The target is the HigA-family addiction module antidote protein from Pseudomonadota: MMNGNPLLAGLPPVHPGAILREDILPGVDLPKTEVARRLGVSRQTLYDLLDQKQPVTPQMALRLGRLFGNSAEFWANLQRDFDLRTLEVSMAAELAAIEPVAA

The starting binder is an antibody Fv: VH: EVQLVQSGAEVKKPGASVKVSCKASGYGFTYFPIHWVRQAPGQGLEWIGGIEPKQGETVYRRKFQGRVTMTADTSTSTVYMELSSLRSEDTAVYYCARLFNQFGFDVWGQGTLVTVSS VL: DVQVTQSPSSLSASVGDRVTITCRSSQSLRYLLGINYLSWYLHKPGKAPQLLIYEASNRESGVPDRFSGSGSGTDFTLTISSLQPEDFATYYCMQLWQEPLTFGQGTKVEIK

Co-folded model of the target and the binder:
């Protein structure tokens, strides 16, 4: 298996919703309902992301990048990383059964 | 908003130990490891090791194994690095930094100068 | 261990010049979907290092557009498209493929 992040072995991958809740929103002087309004999404959509129940879609990555000044790529890359690391673990047996075509 | 604040400069004699603190704020302390990197005068950046603060698991560069200890105190969101048996070549600025997934070190402390002289 | 080697060790350039710095890894840093475990940092005397580029080609938030990263596998490049006075600094690449994490030796960029 390809090498992973050295010190994150054994820790669950960090969902972008956690980054939004813990890194971004505490530095923003806006209530969550106003954040949802400015993003153009429902309050429930925002809460589901913050609670890590929903992924950052490409559409949401664009909205978050616009509102908070990160690139859309920053958010999309966080979600990609979370998905790959999560699935690599949960699909380990399935992946091991796939024979590589060429080295 | 995300900050790492380190303890102040230290002057030590050879053979002594130094313990540098790194206080984190503005993020979920246990979500990401904190690593230590140093720079000796006229030299490049050198990775020392890291600690993930949830379980306290550590990794150290081999050359420091046996001389370095990293600990974390989740109640104060603080990581400590202790380097023992100091030598003059340990004179350096020591930085703590947050490892942000595979992105690298996105937030750094201000640095702590440790001077080892007779 | 994975070693990374930068070239050149130092360079002098004028404001407005295009500057390129290379980083070569002793083994591939390429992961799934073309993700490369390499980052670039800027370091000025008396300041903490600053992350510029992550995953070889993505700019960190707040980093000016003149900075770009490219490359894959073992060969990587940091480009400054139009050097500014505030860009004099030492630049480092770092691999995140495996422990020990290792930095290149640094490239000092001096403004003429």
């Amino acid at each position: 298996m390809m090498n992973g992040n050295p010190l994150l072995a054994g820790l669950p991958p960090v969902h972008p919703g956690a980054i939004l809740r813990e890194d971004i929103l505490p530095g923003v002087d806006l209530p969550k309902t106003e954040v949802a309004r400015r993003l153009g999404v429902s309050r429930q959509t925002l809460y589901d992301l913050l609670d890590q129940k929903q992924p950052v879609t490409p559409q949401m990555a664009l909205r978050l990048g616009r509102l908070f000044g990160n690139s859309a790529e920053f958010w999309a890359n966080l979600q990609r990383d979370f998905d790959l690391r999560t699935l690599e673990v949960s699909m380990a047996a399935e992946l091991a059964a796939i024979e590589p075509v060429a080295a | 908003e995300v900050q790492l604040v380190q303890s102040g400069a230290e002057v030590k004699k050879p053979g002594a130990s130094v313990k540098v603190s790194c206080k984190a704020s503005g993020y979920g302390f246990t979500y990401f490891p904190i690593h230590w990197v140093r720079q000796a005068p006229g030299q490049g950046l050198e990775w020392i090791g890291g600690i993930e603060p949830k379980q306290g698991e550590t990794v150290y560069r081999r050359k420091f194994q046996g001389r370095v200890t990293m600990t974390a105190d989740t109640s104060t969101s603080t990581v400590y690095m202790e380097l023992s048996s100091l030598r003059s070549e340990d004179t350096a600025v020591y930085y703590c930094a947050r490892l942000f997934n595979q992105f690298g070190f996105d937030v750094w402390g201000q640095g702590t100068l440790v001077t080892v002289s007779s | 261990d994975v070693q990374v080697t930068q070239s050149p060790s130092s360079l002098s350039a004028s404001v407005g010049d295009r500057v390129t710095i290379t980083c070569r890894s002793s083994q591939s840093l390429r992961y799934l979907l073309g993700i490369n475990y390499l980052s670039w940092y800027l370091h000025k005397p008396g300041k903490a290092p600053q992350l510029l580029i992550y995953e070889a080609s993505n700019r960190e938030s707040g980093v000016p557009d003149r900075f770009s990263g490219s490359g894959s596998g073992t060969d990587f490049t940091l480009t400054i498209s139009s050097l500014q006075p505030e860009d004099f600094a030492t630049y480092y690449c770092m691999q995140l493929w495996q422990e020990p994490l290792t930095f290149g030796q640094g490239t000092k960029v001096e403004i003429k």

The site combines the target's N-terminal stretch, mostly loop, from N3 to V14, with helical residues from A18 to P26 and F74 to E88. It presents both hydrophobic and charged side chains. Binder residues carry H: or L: for the heavy or light chain, target residues have no prefix, and numbering is sequential along each chain. Structures and binding changes alike come from computational prediction, not laboratory measurement. Each variant is built on and compared with the reference, the best design so far.

In the starting design, H:E52 lies against L11 and L:W97 against N3. The variant H:E52I/L:W97H is a poorer predicted binder. Isoleucine keeps the L11 contact, but histidine only grazes G4 and P6, so losing the large tryptophan ring may be the cost.

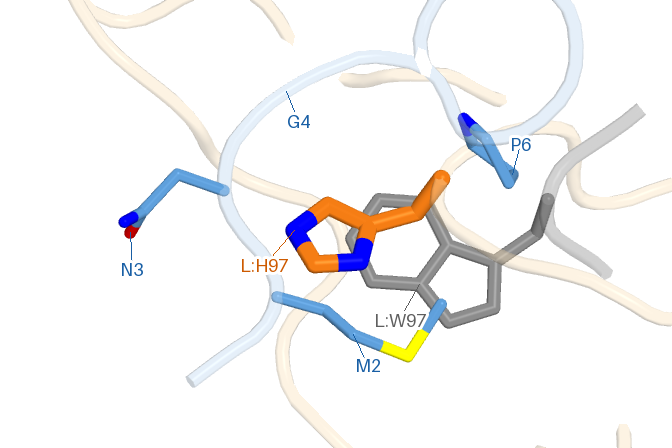
L:W97H beside M2, N3, G4 and P6, with the old side chain gray, the new one orange and target residues blue. In every panel, a dashed line is a polar contact in that particular model; the text goes by what most predictions agree on, which may be fewer bonds.

H:F103W/L:L32S changes a CDR-H3 residue resting on F74, N77 and L78, and a CDR-L1 residue with no consistent contact. Predicted affinity is higher, and this variant becomes the reference. Tryptophan retains the packing and adds a hydrogen bond to D81, while serine makes no lasting contact. The indole NH, a donor that phenylalanine lacks, is a plausible cause, although neither mutation is tested alone.

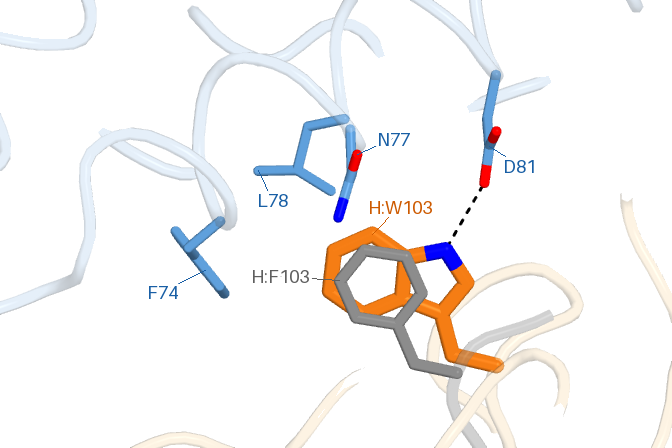
H:F103W with F74, N77, L78 and D81.

H:R98 forms a salt bridge with D23, and L:I35 leans on R80. With H:R98P/L:I35L, the modelled interaction gets much weaker. Proline has no stable contact, leucine merely brushes L84, and the binder shifts position. Loss of the charge pair probably contributes, as may proline's constraint on the CDR-H3 backbone.

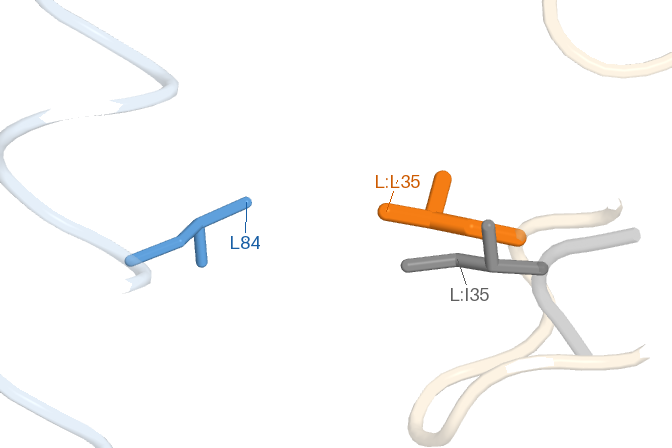
L:I35L near L84, with the earlier binder superimposed on the new pose.

H:Y27R/L:I35M replaces a tyrosine at the fringe of E22 and D23, along with the isoleucine on R80. It scores level with the reference and is not retained. Arginine makes a salt bridge with E22 and methionine spans R80 and D81, but L:W97 loses its packing against N3. These gains and losses may cancel.

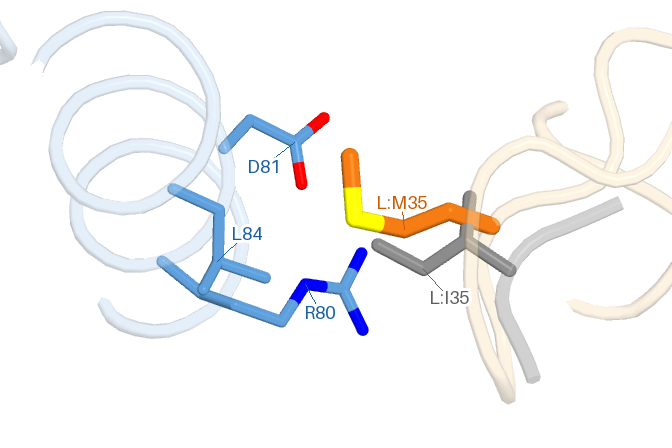
L:I35M with R80, D81 and L84.

H:Y31 contacts A18 and E22, while H:L99 sits against L7. H:Y31I/H:L99Y is expected to be a stronger binder, and both mutations carry forward. Isoleucine keeps only the E22 contact, and tyrosine still meets L7. The contacts do not explain the gain.

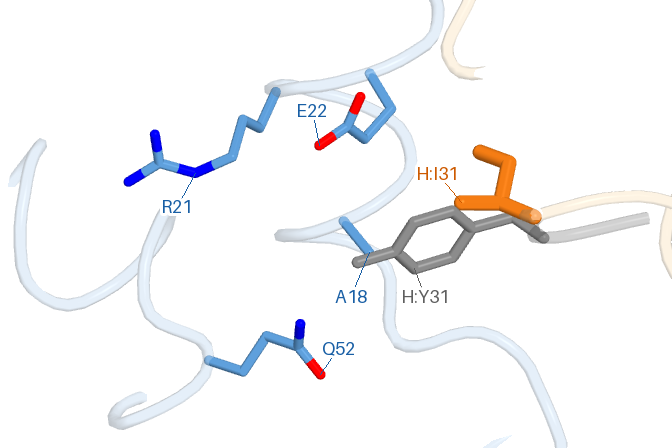
H:Y31I among A18, R21, E22 and Q52.

H:G28S/H:R98S alters a glycine whose backbone hydrogen bonds to that of E22, and the arginine paired with D23. Predicted affinity is far lower. The binder cannot be placed reliably, so its new contacts are unknown. Serine cannot replace the salt bridge, and it may also disfavor a backbone shape that glycine allows.

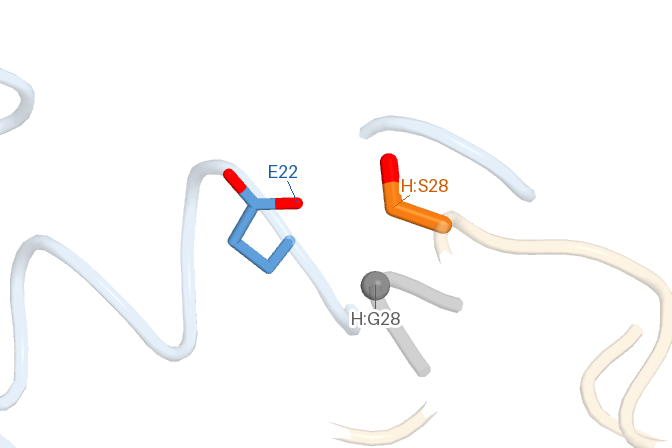
H:G28S beside E22, with the variant superimposed on the earlier design's pose.

H:N101 lightly touches P13, V14 and L78, and L:L33 rests on L84. H:N101Y/L:L33V scores far below the reference. Tyrosine packs against L11 and V14, but the shorter valine loses L84. Elsewhere, H:F100 leaves F74 and L:E99 loses a hydrogen bond to the L8 backbone. The added bulk may displace CDR-H3, compounding the light-chain losses.

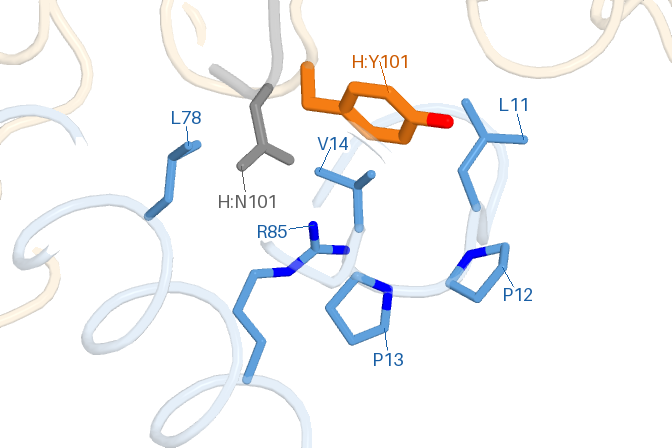
H:N101Y with L11, P12, P13, V14, L78 and R85.

L:E55K/L:L101W changes a glutamate that pairs with R80 while lying near the like-charged D81, and a leucine touching L7. The variant is a much poorer predicted binder, with no dependable binding orientation. Repulsion between lysine and R80 may outweigh any relief near D81, and tryptophan may crowd L7.

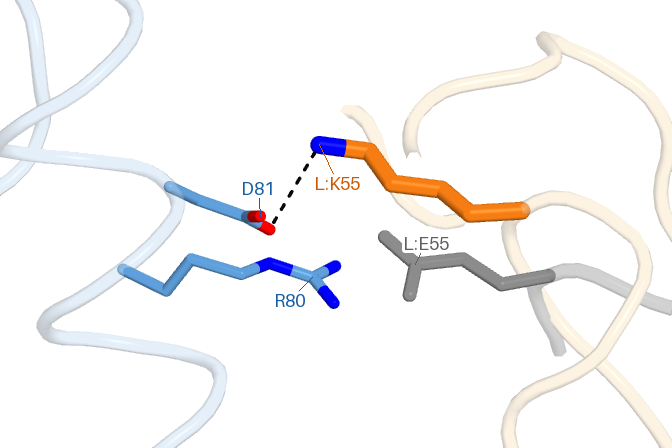
L:E55K beside R80 and D81.

H:F100 occupies a hydrophobic patch formed by I19, F74 and L78, while L:L33 covers L84. H:F100P/L:L33D is expected to be a far weaker binder. Its position on the target is uncertain. Both mutations plausibly remove nonpolar packing, since proline lacks the aromatic ring and aspartate brings a charge next to leucine.

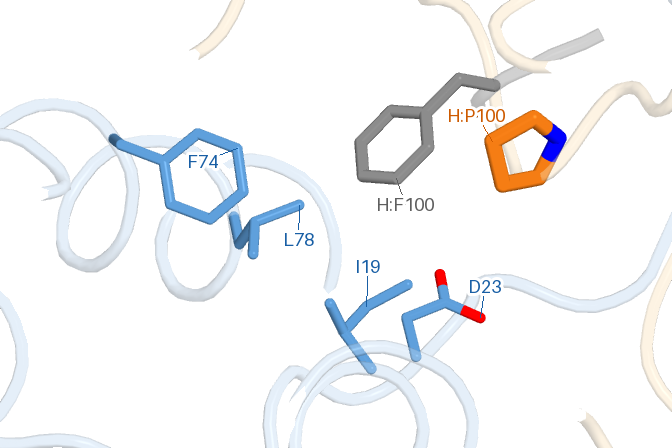
H:F100P with I19, D23, F74 and L78.

H:E57K/H:Y99L reverses the charge of a CDR-H2 residue with no persistent contact and restores leucine at the position touching L7. The modelled interaction gets stronger, making this the reference. Lysine just reaches A9, leucine retains L7, and L:Y31 gains packing against L84. Because H:99 changes in opposite directions in two improved variants, its partner mutations may matter more, though none is isolated.

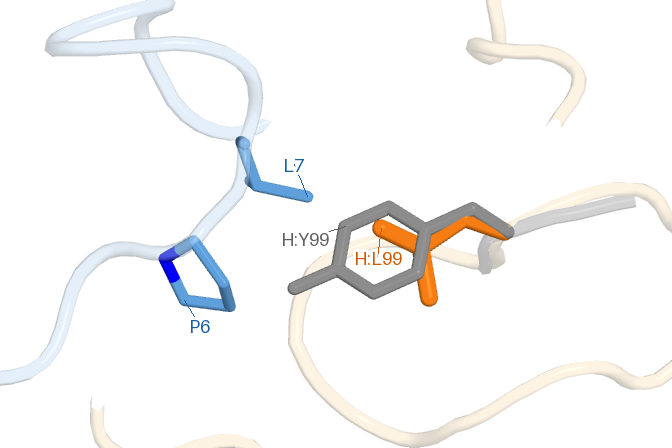
H:Y99L beside P6 and L7.

H:E52 still contacts L11, and L:E99 hydrogen bonds to the L8 backbone. For H:E52Y/L:E99Y, predicted affinity is much lower. H:Y52 keeps L11, L:Y99 trades the hydrogen bond for packing against L8 and A9, and L:Y31 loses L84. Aromatic contact may be a poor substitute for a carboxylate that accepts a backbone hydrogen bond.

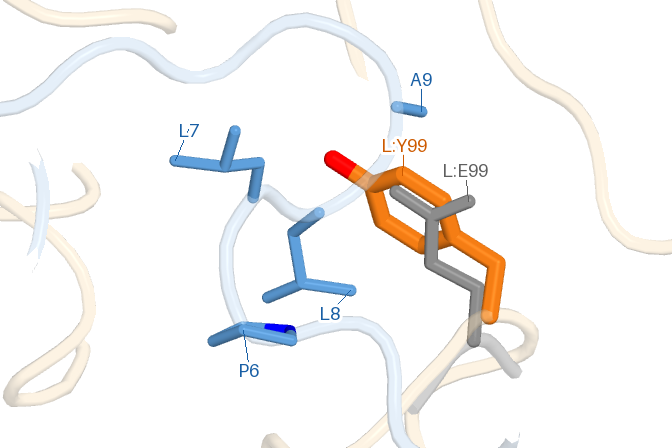
L:E99Y with P6, L7, L8 and A9.

H:E52D/L:W97V shortens the glutamate on L11 and replaces the tryptophan that covers N3 and G4 and shares a backbone hydrogen bond with N5. It scores below the reference. Aspartate retains L11, but valine only skims G4 and N5, and L:Y31 loses packing against L84, R85 and E88. As with histidine, a smaller residue at L:97 seems to hold the target's N-terminus less well, although both variants also alter H:E52.

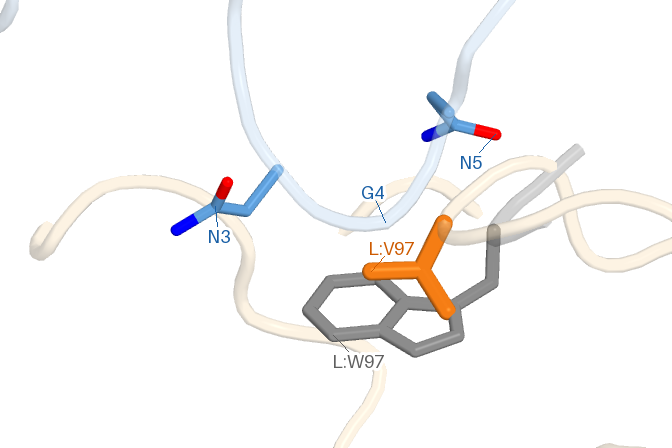
L:W97V beside N3, G4 and N5.

H:I51 has marginal contact with L8, and H:L99 packs against L7. H:I51V/H:L99D is expected to be a weaker binder. Valine grazes L7, aspartate makes no sustained contact, and the binder shifts, with H:N101 losing a hydrogen bond to the V14 backbone. L7 apparently accepts leucine or tyrosine as a neighbor more readily than a small charged group.

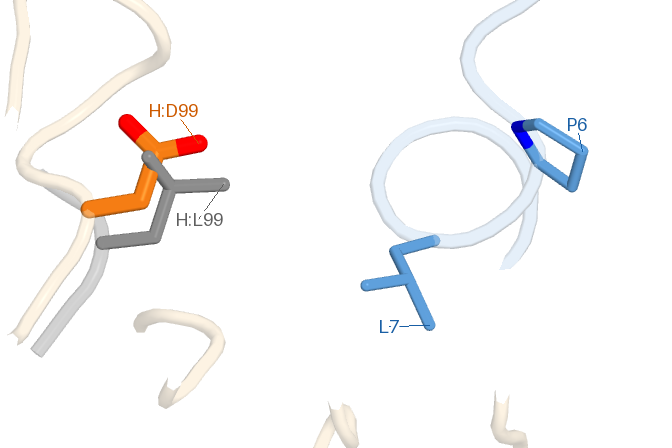
H:L99D beside P6 and L7.

H:R98N/L:Y31E changes the partner of D23 and a tyrosine that lies along L84, R85 and E88, hydrogen bonding to E88. The modelled interaction gets far weaker, and no reliable arrangement of the complex emerges. Glutamate may repel E88, and asparagine cannot form the salt bridge. Every variant lacking H:R98 scores far below its reference, which implicates that charge pair, although each carries a second mutation.

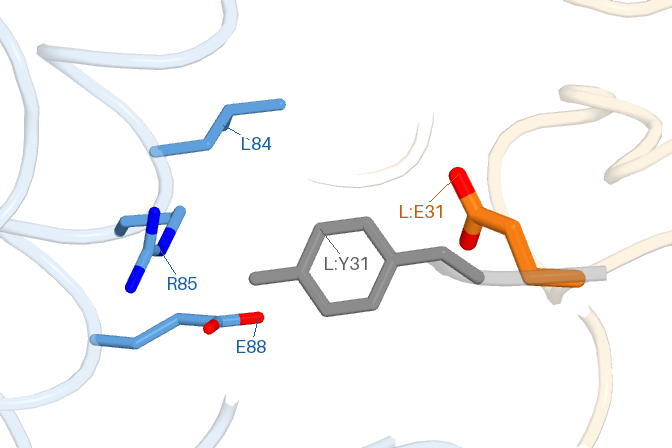
L:Y31E with L84, R85 and E88.

H:G28 and H:I31 both engage E22, through a backbone hydrogen bond and packing, respectively. H:G28P/H:I31V is a far poorer predicted binder. Proline touches E22 without the hydrogen bond, valine barely reaches L11 and V14, and the shifted binder loses the contact between H:F100 and F74, among others. Proline's rigidity and missing backbone NH may disturb CDR-H1.

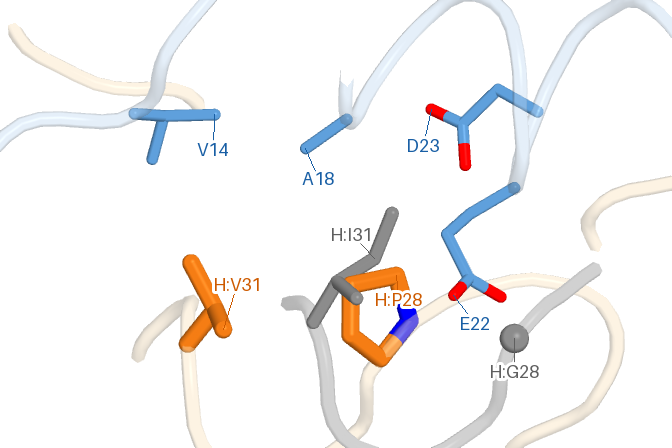
H:G28P/H:I31V with V14, A18, E22 and D23.

The best design overall carries H:Y31I/H:E57K/H:F103W/L:L32S. It scores far above the start and has a confidently predicted interface. Its sequence is: VH: EVQLVQSGAEVKKPGASVKVSCKASGYGFTIFPIHWVRQAPGQGLEWIGGIEPKQGKTVYRRKFQGRVTMTADTSTSTVYMELSSLRSEDTAVYYCARLFNQWGFDVWGQGTLVTVSS VL: DVQVTQSPSSLSASVGDRVTITCRSSQSLRYSLGINYLSWYLHKPGKAPQLLIYEASNRESGVPDRFSGSGSGTDFTLTISSLQPEDFATYYCMQLWQEPLTFGQGTKVEIK

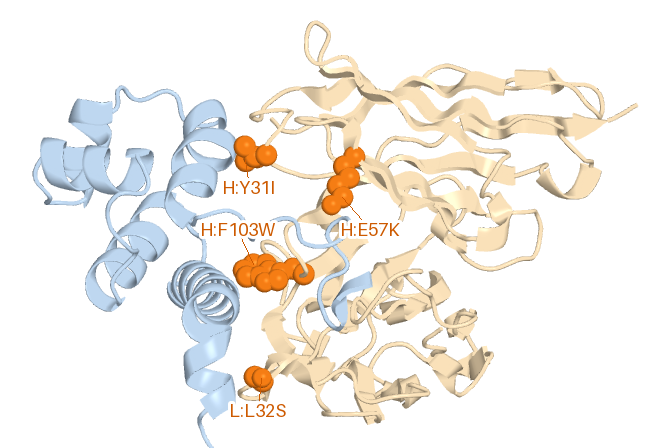
The final complex, with the target pale blue, the binder pale orange and side chains that differ from the start as orange spheres.

The predictions favor an aromatic CDR-H3 core, with H:F100 on I19, F74 and L78, and H:W103 packing alongside while hydrogen bonding to D81. Complementary charges flank it, with H:R98 facing D23 and L:E55 facing R80. L:Y31 and L:L33 cover the helix around L84. Along the target's N-terminal stretch, the favored design places a large ring at L:97, a hydrophobic side chain at H:99, and the polar L:E99 and H:N101 against exposed backbone. Glycine at H:28 preserves the backbone link to E22, and no variant replacing H:E52 on L11 improves. Because mutations come in pairs, these assignments remain inferences. The predictions argue against breaking either salt bridge, putting proline in the heavy-chain contact loops, adding charge at H:99 or L:33, or replacing the backbone-binding polar residues with bulky rings.